Side-chain variants of an antibody Fv against serine--tRNA ligase

The chemical problem at this site on serine--tRNA ligase is that aliphatic side chains lie among long, charged ones on a mostly helical surface. A binder has to cover the greasy parts while compensating any polar groups it pulls out of water.

Target sequence: MGVVPDDVIKEKDEEIAKLIKEIGGLVAELRKVSEESQRLELINKITEKERDLRAVRQAKGRLCAVLPKVQKLW

Starting antibody Fv: VH: QVQLVQSGAEVKKPGASVKVSCKAFGYTSTMNFAHWVRQAPGQGLEWVGWIKLNSGKTNYAQKFQGRVTMTRDTSISTAYMELSRLRSDDTAVYYCARPSDDNLGDGIWGQGTMVTVSS VL: DIQMTQSPSSVSASVGDRVTIACRASESIHILLNWYQQRPGKAPQLLIYAGYLLHSGVPSRFSGSGSGTDFTLTINSLQPEDFATYYCQQFYNTPWTFGGGTKLEIK

Predicted starting complex, target first:
């Protein structure tokens, strides 16, 4: 069987959705804060979450590349 | 549901001042910022500054520092931008903008206020 | 100040086309970039926030990508109502500068 299991792809999609929601919440919080040190803390958290999201999307893309019909983006 | 309504168009002479109002409807919080952005005829968007609605703290773009004053009156849900010592290159549409209910970006914009500065 | 450079300054395209618009920041802004649409005679409207997150009610034919200094807005399958000028804006540091705009004309 040369097909990636559907539940692995579903796990990646769920992780992507969770990270997007978390980033959105951090961005909303950043828009409320004017103090520089607080802004920097939020920017660092956003950067870490964006890096995690990029990694998960890349991992999903590699899995989808072995499937016959793969064309997925955000 | 939420909206921003700005005061009407103004014609001013060089050296005068103008004060533009921006009244909010449907908002329940003053924790956000109000931003002011202007657009000269046929030109792009230019950020003027923000005011934090709960504290009145402001941040202005350097080119407006000393000529712009942003204030607010929370009792009537209204933000103000006053620009003094007007000159012809201040002719523009002035927009106020605030985050939407989900607090993401400047999703809610007023209709704009045309300020014309001419001799 | 962080300078935002948009390209192209204008583009003509047909309904159904795919269009890309680029925005480059003079220094890293991470993902802290918004995209706005401004139809003639109207106030700007938020399309995309934080580089790629679609604002509520925006059609899925709009997408954003990029981080750091290079960002792209993509419109798939252009519609007549997409005739507008598009602006990027960074919100990493004040002043929260805009790009110069890209005027999209529908043939």
């Amino acid at each position: 069987m040369g097909v990636v299991p559907d539940d692995v792809i579903k796990e990646k999609d769920e992780e992507i959705a969770k990270l997007i929601k978390e980033i959105g919440g951090l961005v909303a919080e950043l828009r409320k804060v004017s103090e520089e040190s607080q802004r920097l803390e939020l920017i660092n958290k956003i950067t870490e979450k964006e890096r995690d999201l990029r990694a998960v999307r890349q991992a999903k893309g590699r899995l989808c590349a072995v499937l016959p019909k793969v064309q997925k983006l955000w | 549901q939420v909206q921003l309504v700005q005061s009407g168009a103004e014609v001013k002479k060089p050296g005068a001042s103008v004060k533009v109002s921006c009244k909010a409807f449907g908002y329940t919080s003053t924790m956000n910022f109000a931003h002011w952005v202007r657009q000269a005829p046929g030109q792009g968007l230019e950020w003027v500054g923000w005011i934090k609605l709960n504290s009145g703290k402001t941040n202005y773009a350097q080119k407006f520092q000393g000529r712009v004053t942003m204030t607010r009156d929370t009792s009537i849900s209204t933000a103000y931008m006053e620009l003094s010592r007007l000159r012809s290159d201040d002719t523009a549409v002035y927009y106020c903008a605030r985050p939407s209910d989900d607090n993401l970006g400047d999703g809610i914009w007023g209709q704009g206020t045309m300020v014309t500065v001419s001799s | 100040d962080i300078q935002m450079t948009q390209s192209p300054s204008s583009v003509s395209a047909s309904v159904g086309d795919r269009v890309t618009i680029a925005c480059r920041a003079s220094e890293s802004i991470h993902i802290l970039l918004n995209w706005y649409q401004q139809r003639p005679g109207k106030a700007p409207q938020l399309l995309i926030y934080a580089g790629y997150l679609l604002h509520s009610g925006v059609p899925s034919r709009f997408s954003g990508s990029g981080s750091g200094t290079d960002f792209t807005l993509t419109i798939n399958s252009l519609q007549p109502e997409d005739f507008a000028t598009y602006y990027c804006q960074q919100f990493y540091n004040t002043p929260w500068t805009f790009g110069g705009g890209t005027k999209l004309e529908i043939k």

HC and LC mark the antibody's heavy and light chains, each numbered sequentially, and residues without a chain label belong to the target. All structures and binding outcomes here are computed, and none comes from an assay.

1. The first round makes the change HC G105→D in CDR-H3, where the glycine only grazes target R31. The change is predicted to be neutral, and the starting design stays. The aspartate also only grazes R31, although the backbone of HC L104 gains a hydrogen bond to that arginine. Simply putting an acid nearby seems not to be enough.

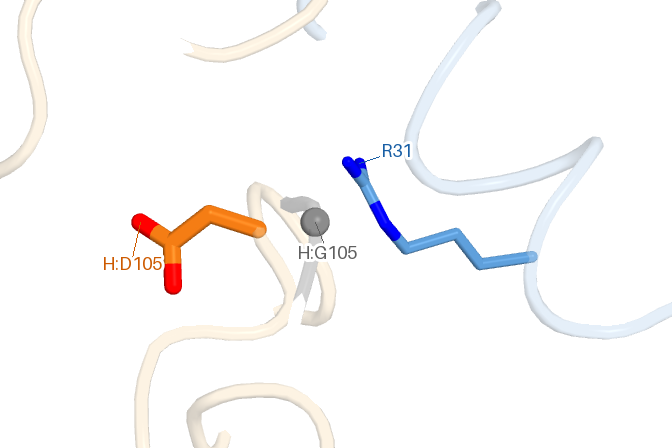
HC G105→D beside target R31, with the old side chain gray, the new one orange and target residues blue. Throughout, dashed lines are the polar contacts of just the one model drawn; the text goes by what most predictions agree on, which may be fewer bonds.

2. In HC L104→W / LC I31→A, the CDR-H3 leucine starts against G24 and A28, and the CDR-L1 isoleucine against I46 and E50. The pair is predicted to be strongly deleterious and is dropped. No reliable bound arrangement emerges. Tryptophan may be too bulky so close to the helix, or alanine too short to replace the isoleucine's packing.

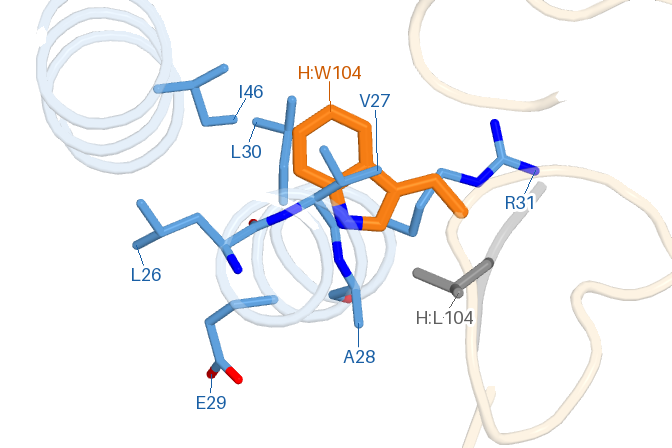
HC L104→W, laid onto the earlier design's pose, with target residues including V27, A28 and R31.

3. LC A50→W / LC N93→K replaces a CDR-L2 alanine that brushes V27 and a CDR-L3 asparagine with no lasting target contact. The predicted effect is severely deleterious, so the starting design remains. The variant cannot be placed with confidence. Since the alanine already reaches the helix, crowding by the indole is plausible, though the lysine may contribute.

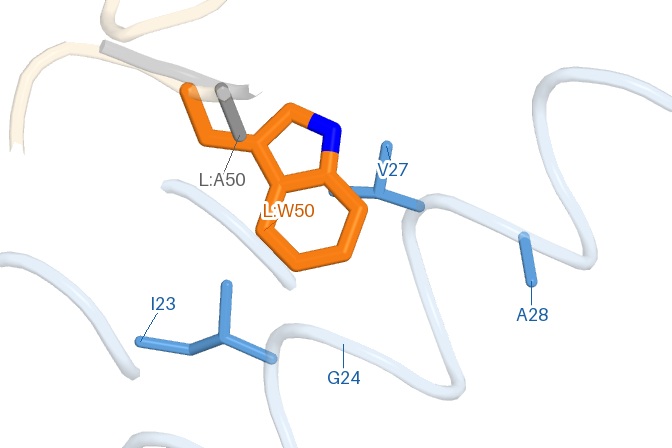
LC A50→W with target I23, G24, V27 and A28.

4. LC Y52→F removes the hydroxyl from a CDR-L2 tyrosine that rests on target L53. This is predicted to be beneficial and gives the best design so far. The phenylalanine keeps that contact and adds I20 and I23, while the neighbouring LC L53 loses its contact with I20. Without a hydroxyl that needs water or a polar partner, the ring probably settles more easily into this aliphatic patch.

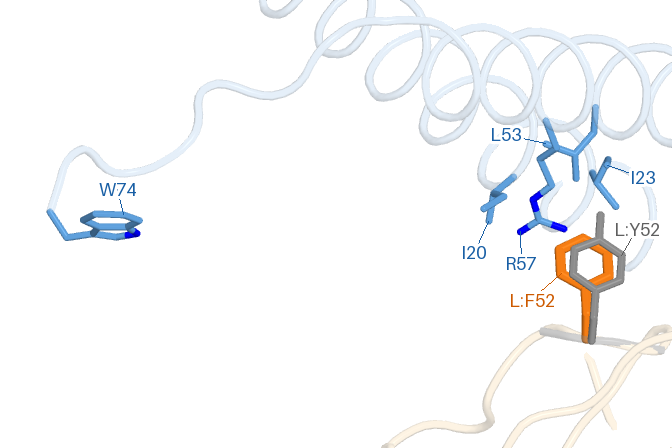
LC Y52→F with target I20, I23, L53, R57 and W74.

5. HC W50→F / HC D106→S alters a CDR-H2 tryptophan lying against S34 and a CDR-H3 aspartate that forms a salt bridge with R31. Compared with the best design so far, the pair is predicted to be strongly deleterious, and it is set aside. There is no dependable model of the complex. Serine cannot balance the arginine's charge, which is a likely cause, but the smaller ring at HC position 50 could also matter.

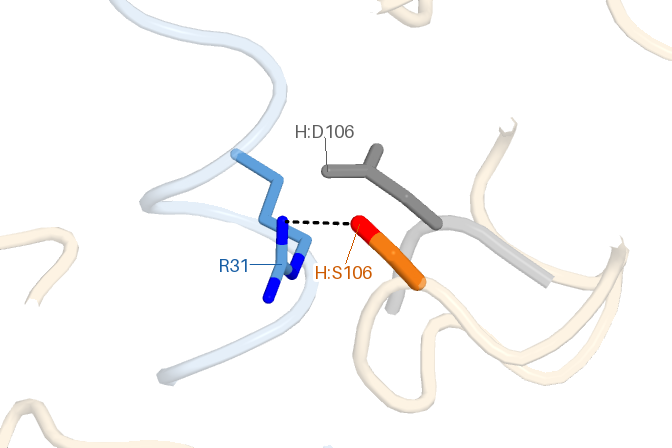
HC D106→S with target R31.

6. Next comes HC N32→G / LC W96→Q. The CDR-H1 asparagine lightly touches K32, and the CDR-L3 tryptophan skims R31 and R39. Together the changes are predicted to be beneficial, and both are carried forward. The glycine makes glancing contact with R31 and K32, and the glutamine has no persistent partner on the target. Elsewhere, HC K52 loses a hydrogen bond to the K32 backbone, and LC F91 comes off L30. These contacts do not explain the gain, and neither change can be credited alone.

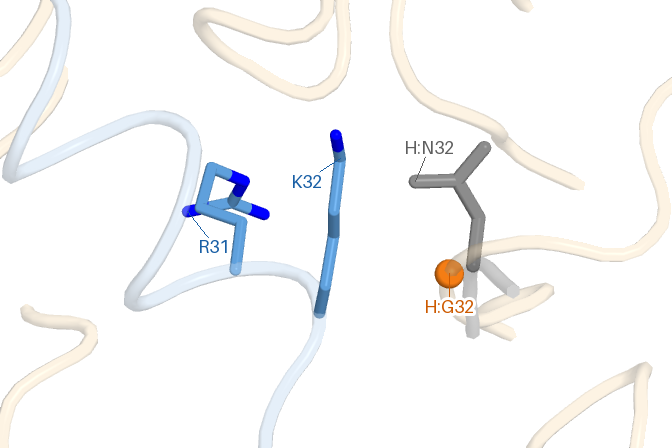
HC N32→G with target R31 and K32.

7. In HC K52→G / LC F52→L, the CDR-H2 lysine sits at the edge of K32, V33 and S34, while the phenylalanine lies against target I23 and L53. A large deleterious effect is predicted, and neither change is kept. The glycine makes no steady contact, and the leucine holds target L53 but gives up I23. HC W50 also leaves S34, and LC A50 leaves V27. Leucine may be too small to span the patch, though the losses on both chains suggest a wider loosening.

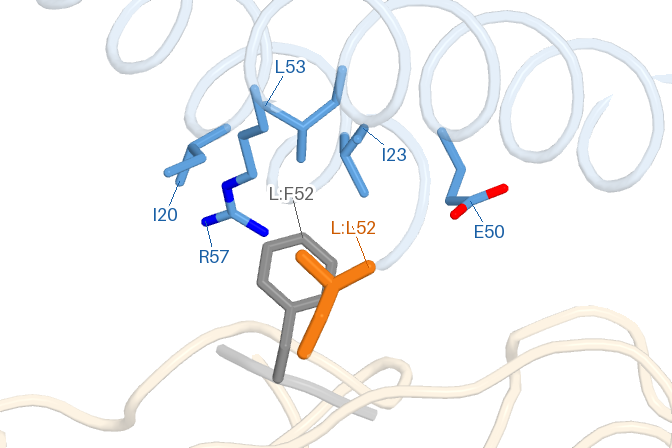
LC F52→L with target I20, I23, E50, L53 and R57.

8. HC D106→L / LC Y92→F changes the aspartate paired with R31 and a CDR-L3 tyrosine that leans on I43 and hydrogen-bonds to R39 through its backbone. The combination is predicted to be highly deleterious and is discarded. Its binding geometry is too uncertain to read. Phenylalanine retains both the ring and the backbone that the tyrosine uses, so suspicion falls mainly on the leucine, which resembles aspartate in shape but lacks its charge.

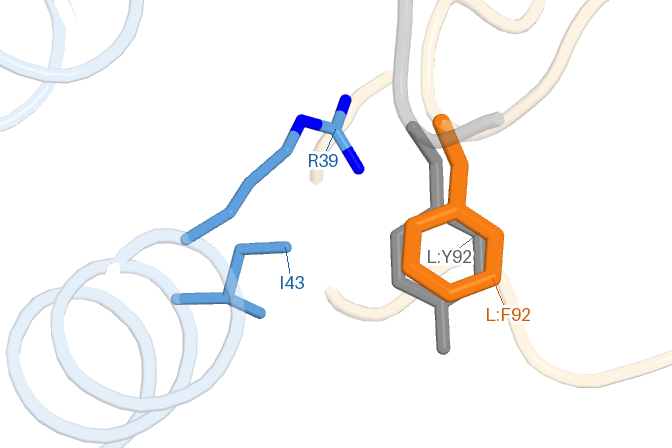
LC Y92→F with target R39 and I43.

9. HC F33→M exchanges a CDR-H1 ring that covers R31, K32, V33 and S34, where the target helix runs into a loop. The prediction is neutral, and phenylalanine stays. Methionine retains only the packing against S34. The ring's broad coverage therefore seems dispensable, at least when another sizeable nonpolar side chain takes its place.

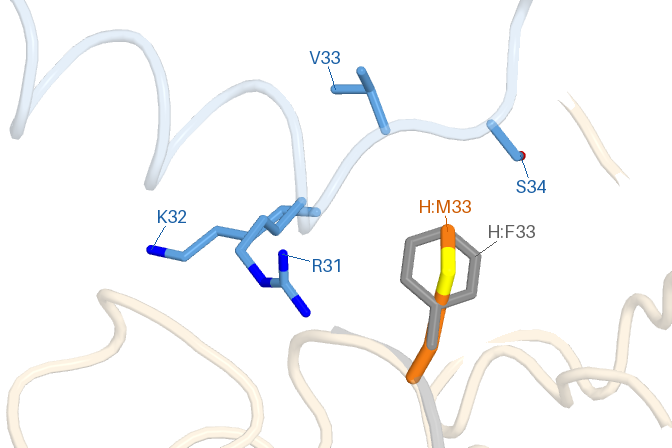
HC F33→M with target R31, K32, V33 and S34.

10. With HC D106→F / LC L53→M, the residues replaced are the salt-bridge partner of R31 and a CDR-L2 leucine now resting on I23. These changes are predicted to be strongly deleterious and go no further. No trustworthy pose is available. Leucine to methionine is usually mild, so the lost charge or added bulk at HC position 106 is the likelier cause.

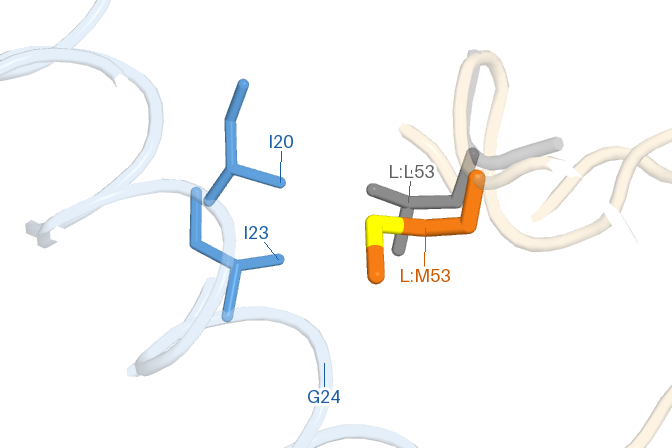
LC L53→M with target I20, I23 and G24.

11. HC K52→W / HC D106→Y puts aromatics in place of the lysine that skirts K32, V33 and S34 and the aspartate that pairs with R31. The outcome is predicted to be severely deleterious, leaving the round 6 design in place. The model settles on no clear complex. Serine, leucine, phenylalanine and tyrosine at HC position 106 all accompany large losses despite their different sizes. That points to the missing carboxylate, although each comes with a second change.

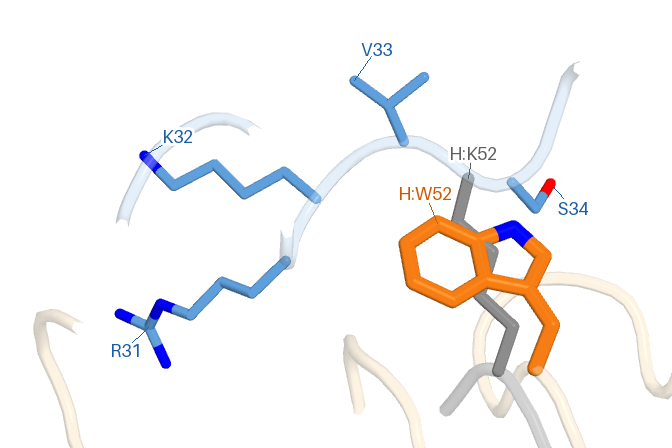
HC K52→W with target R31, K32, V33 and S34.

12. HC L104→I / LC F91→T involves a leucine that by now only brushes R31 and a CDR-L3 phenylalanine set against V27. The pair is predicted to be neutral and is not adopted. The isoleucine has no stable contact, and the threonine leaves V27 and just reaches R39. Neither original side chain appears essential in this background, unless the two effects cancel.

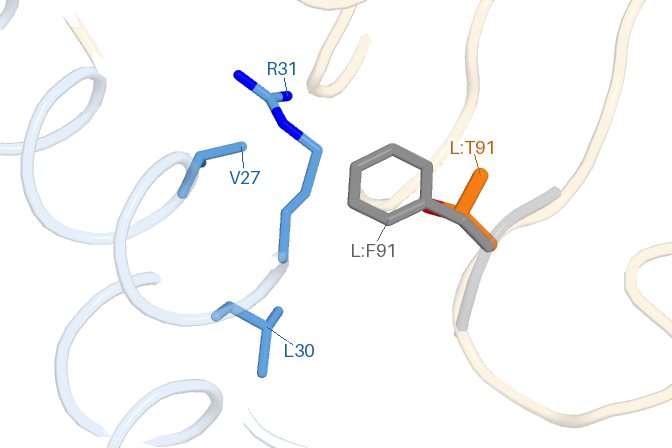
LC F91→T with target V27, L30 and R31.

13. HC P99→D / HC L104→E brings two acids into CDR-H3, replacing a proline with no regular target contact and the leucine at the fringe of R31. Predicted to be beneficial, the pair is carried into the new best design so far. HC D99 packs against R31, while HC E104 only grazes it. Extra negative charge could suit the arginine, but neither acid forms a salt bridge with it. The gain may equally reflect the new packing or a loop freed from proline's constraint.

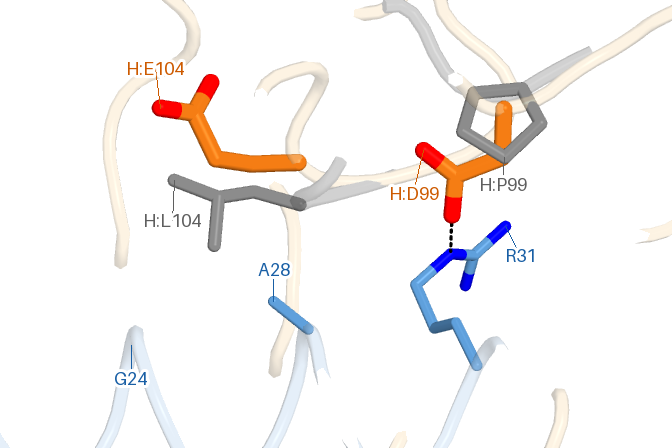
HC P99→D / HC L104→E with target G24, A28 and R31.

14. In HC G105→E / LC A50→Y, the glycine is in slight contact with R31 and the alanine is tucked against V27. The pair is predicted to be strongly deleterious and is rejected. The variant has no convincing bound pose. An acid at HC position 105 is tolerated in round 1, whereas both large rings tried at LC position 50 accompany large losses. Crowding near V27 is thus the more likely explanation.

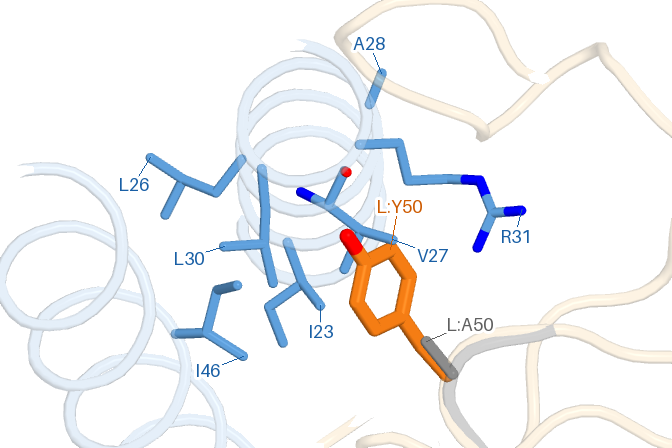
LC A50→Y, laid onto the earlier design's pose, with target residues including I23, V27 and L30.

15. HC D99→W replaces the aspartate lying against R31 with an indole. The change is predicted to be neutral, so aspartate is retained. Tryptophan packs against R31 as well. This suggests that the position needs no negative charge, and that contact with the arginine, or simply the absence of proline, may be what counts.

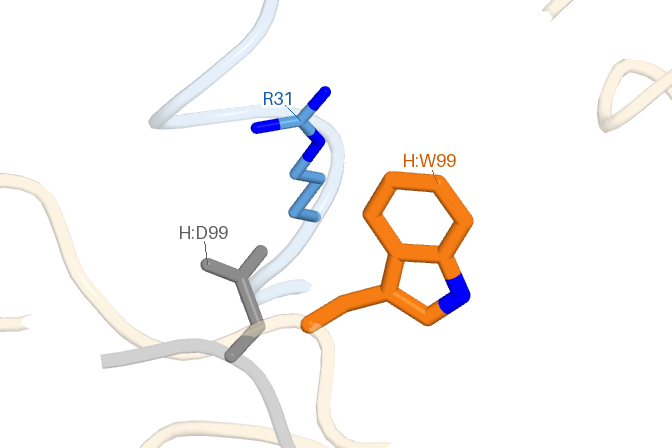
HC D99→W with target R31.

The best design overall is that of round 13, carrying HC N32→G / HC P99→D / HC L104→E / LC Y52→F / LC W96→Q. It ranks far above the start in predicted binding, and its interface is modelled with moderate confidence.

Final sequence: VH: QVQLVQSGAEVKKPGASVKVSCKAFGYTSTMGFAHWVRQAPGQGLEWVGWIKLNSGKTNYAQKFQGRVTMTRDTSISTAYMELSRLRSDDTAVYYCARDSDDNEGDGIWGQGTMVTVSS VL: DIQMTQSPSSVSASVGDRVTIACRASESIHILLNWYQQRPGKAPQLLIYAGFLLHSGVPSRFSGSGSGTDFTLTINSLQPEDFATYYCQQFYNTPQTFGGGTKLEIK

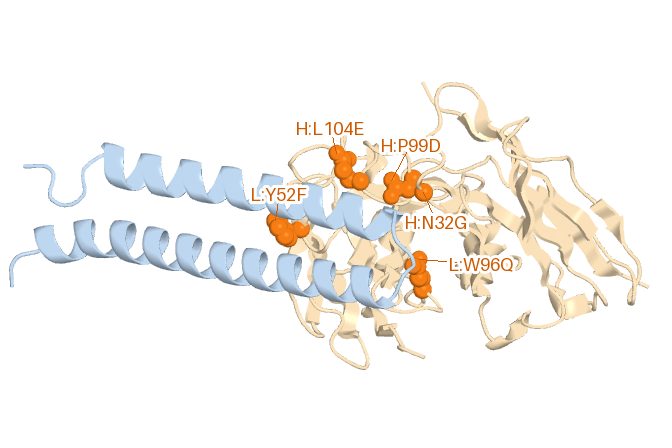
The whole final complex, with the target pale blue, the binder pale orange and the side chains that differ from the start as orange spheres.

The predictions favor a heavy chain organized around target R31, with an aspartate at HC position 106 to form the salt bridge. Aspartate or tryptophan can pack against the same arginine from HC position 99. HC F33 and HC W50 cover the adjoining loop, and methionine is tolerated in place of the former. HC G32 with LC Q96, and HC D99 with HC E104, are supported as pairs.

On the light chain, the predictions favor nonpolar packing along the helices, with phenylalanine at LC position 52 spanning target I23 and L53, and a small residue at LC position 50 against V27. LC H30, LC I31, LC L32 and LC Y92 together cover L30, I43 and I46. Modelled hydrogen bonds join LC H30 to T47, the LC Y92 backbone to R39, and framework LC S67 to R54. The changes to avoid, all inferred from paired variants, are removing the charge of HC D106, placing a large ring at LC position 50, and combining HC L104→W with LC I31→A or HC K52→G with LC F52→L.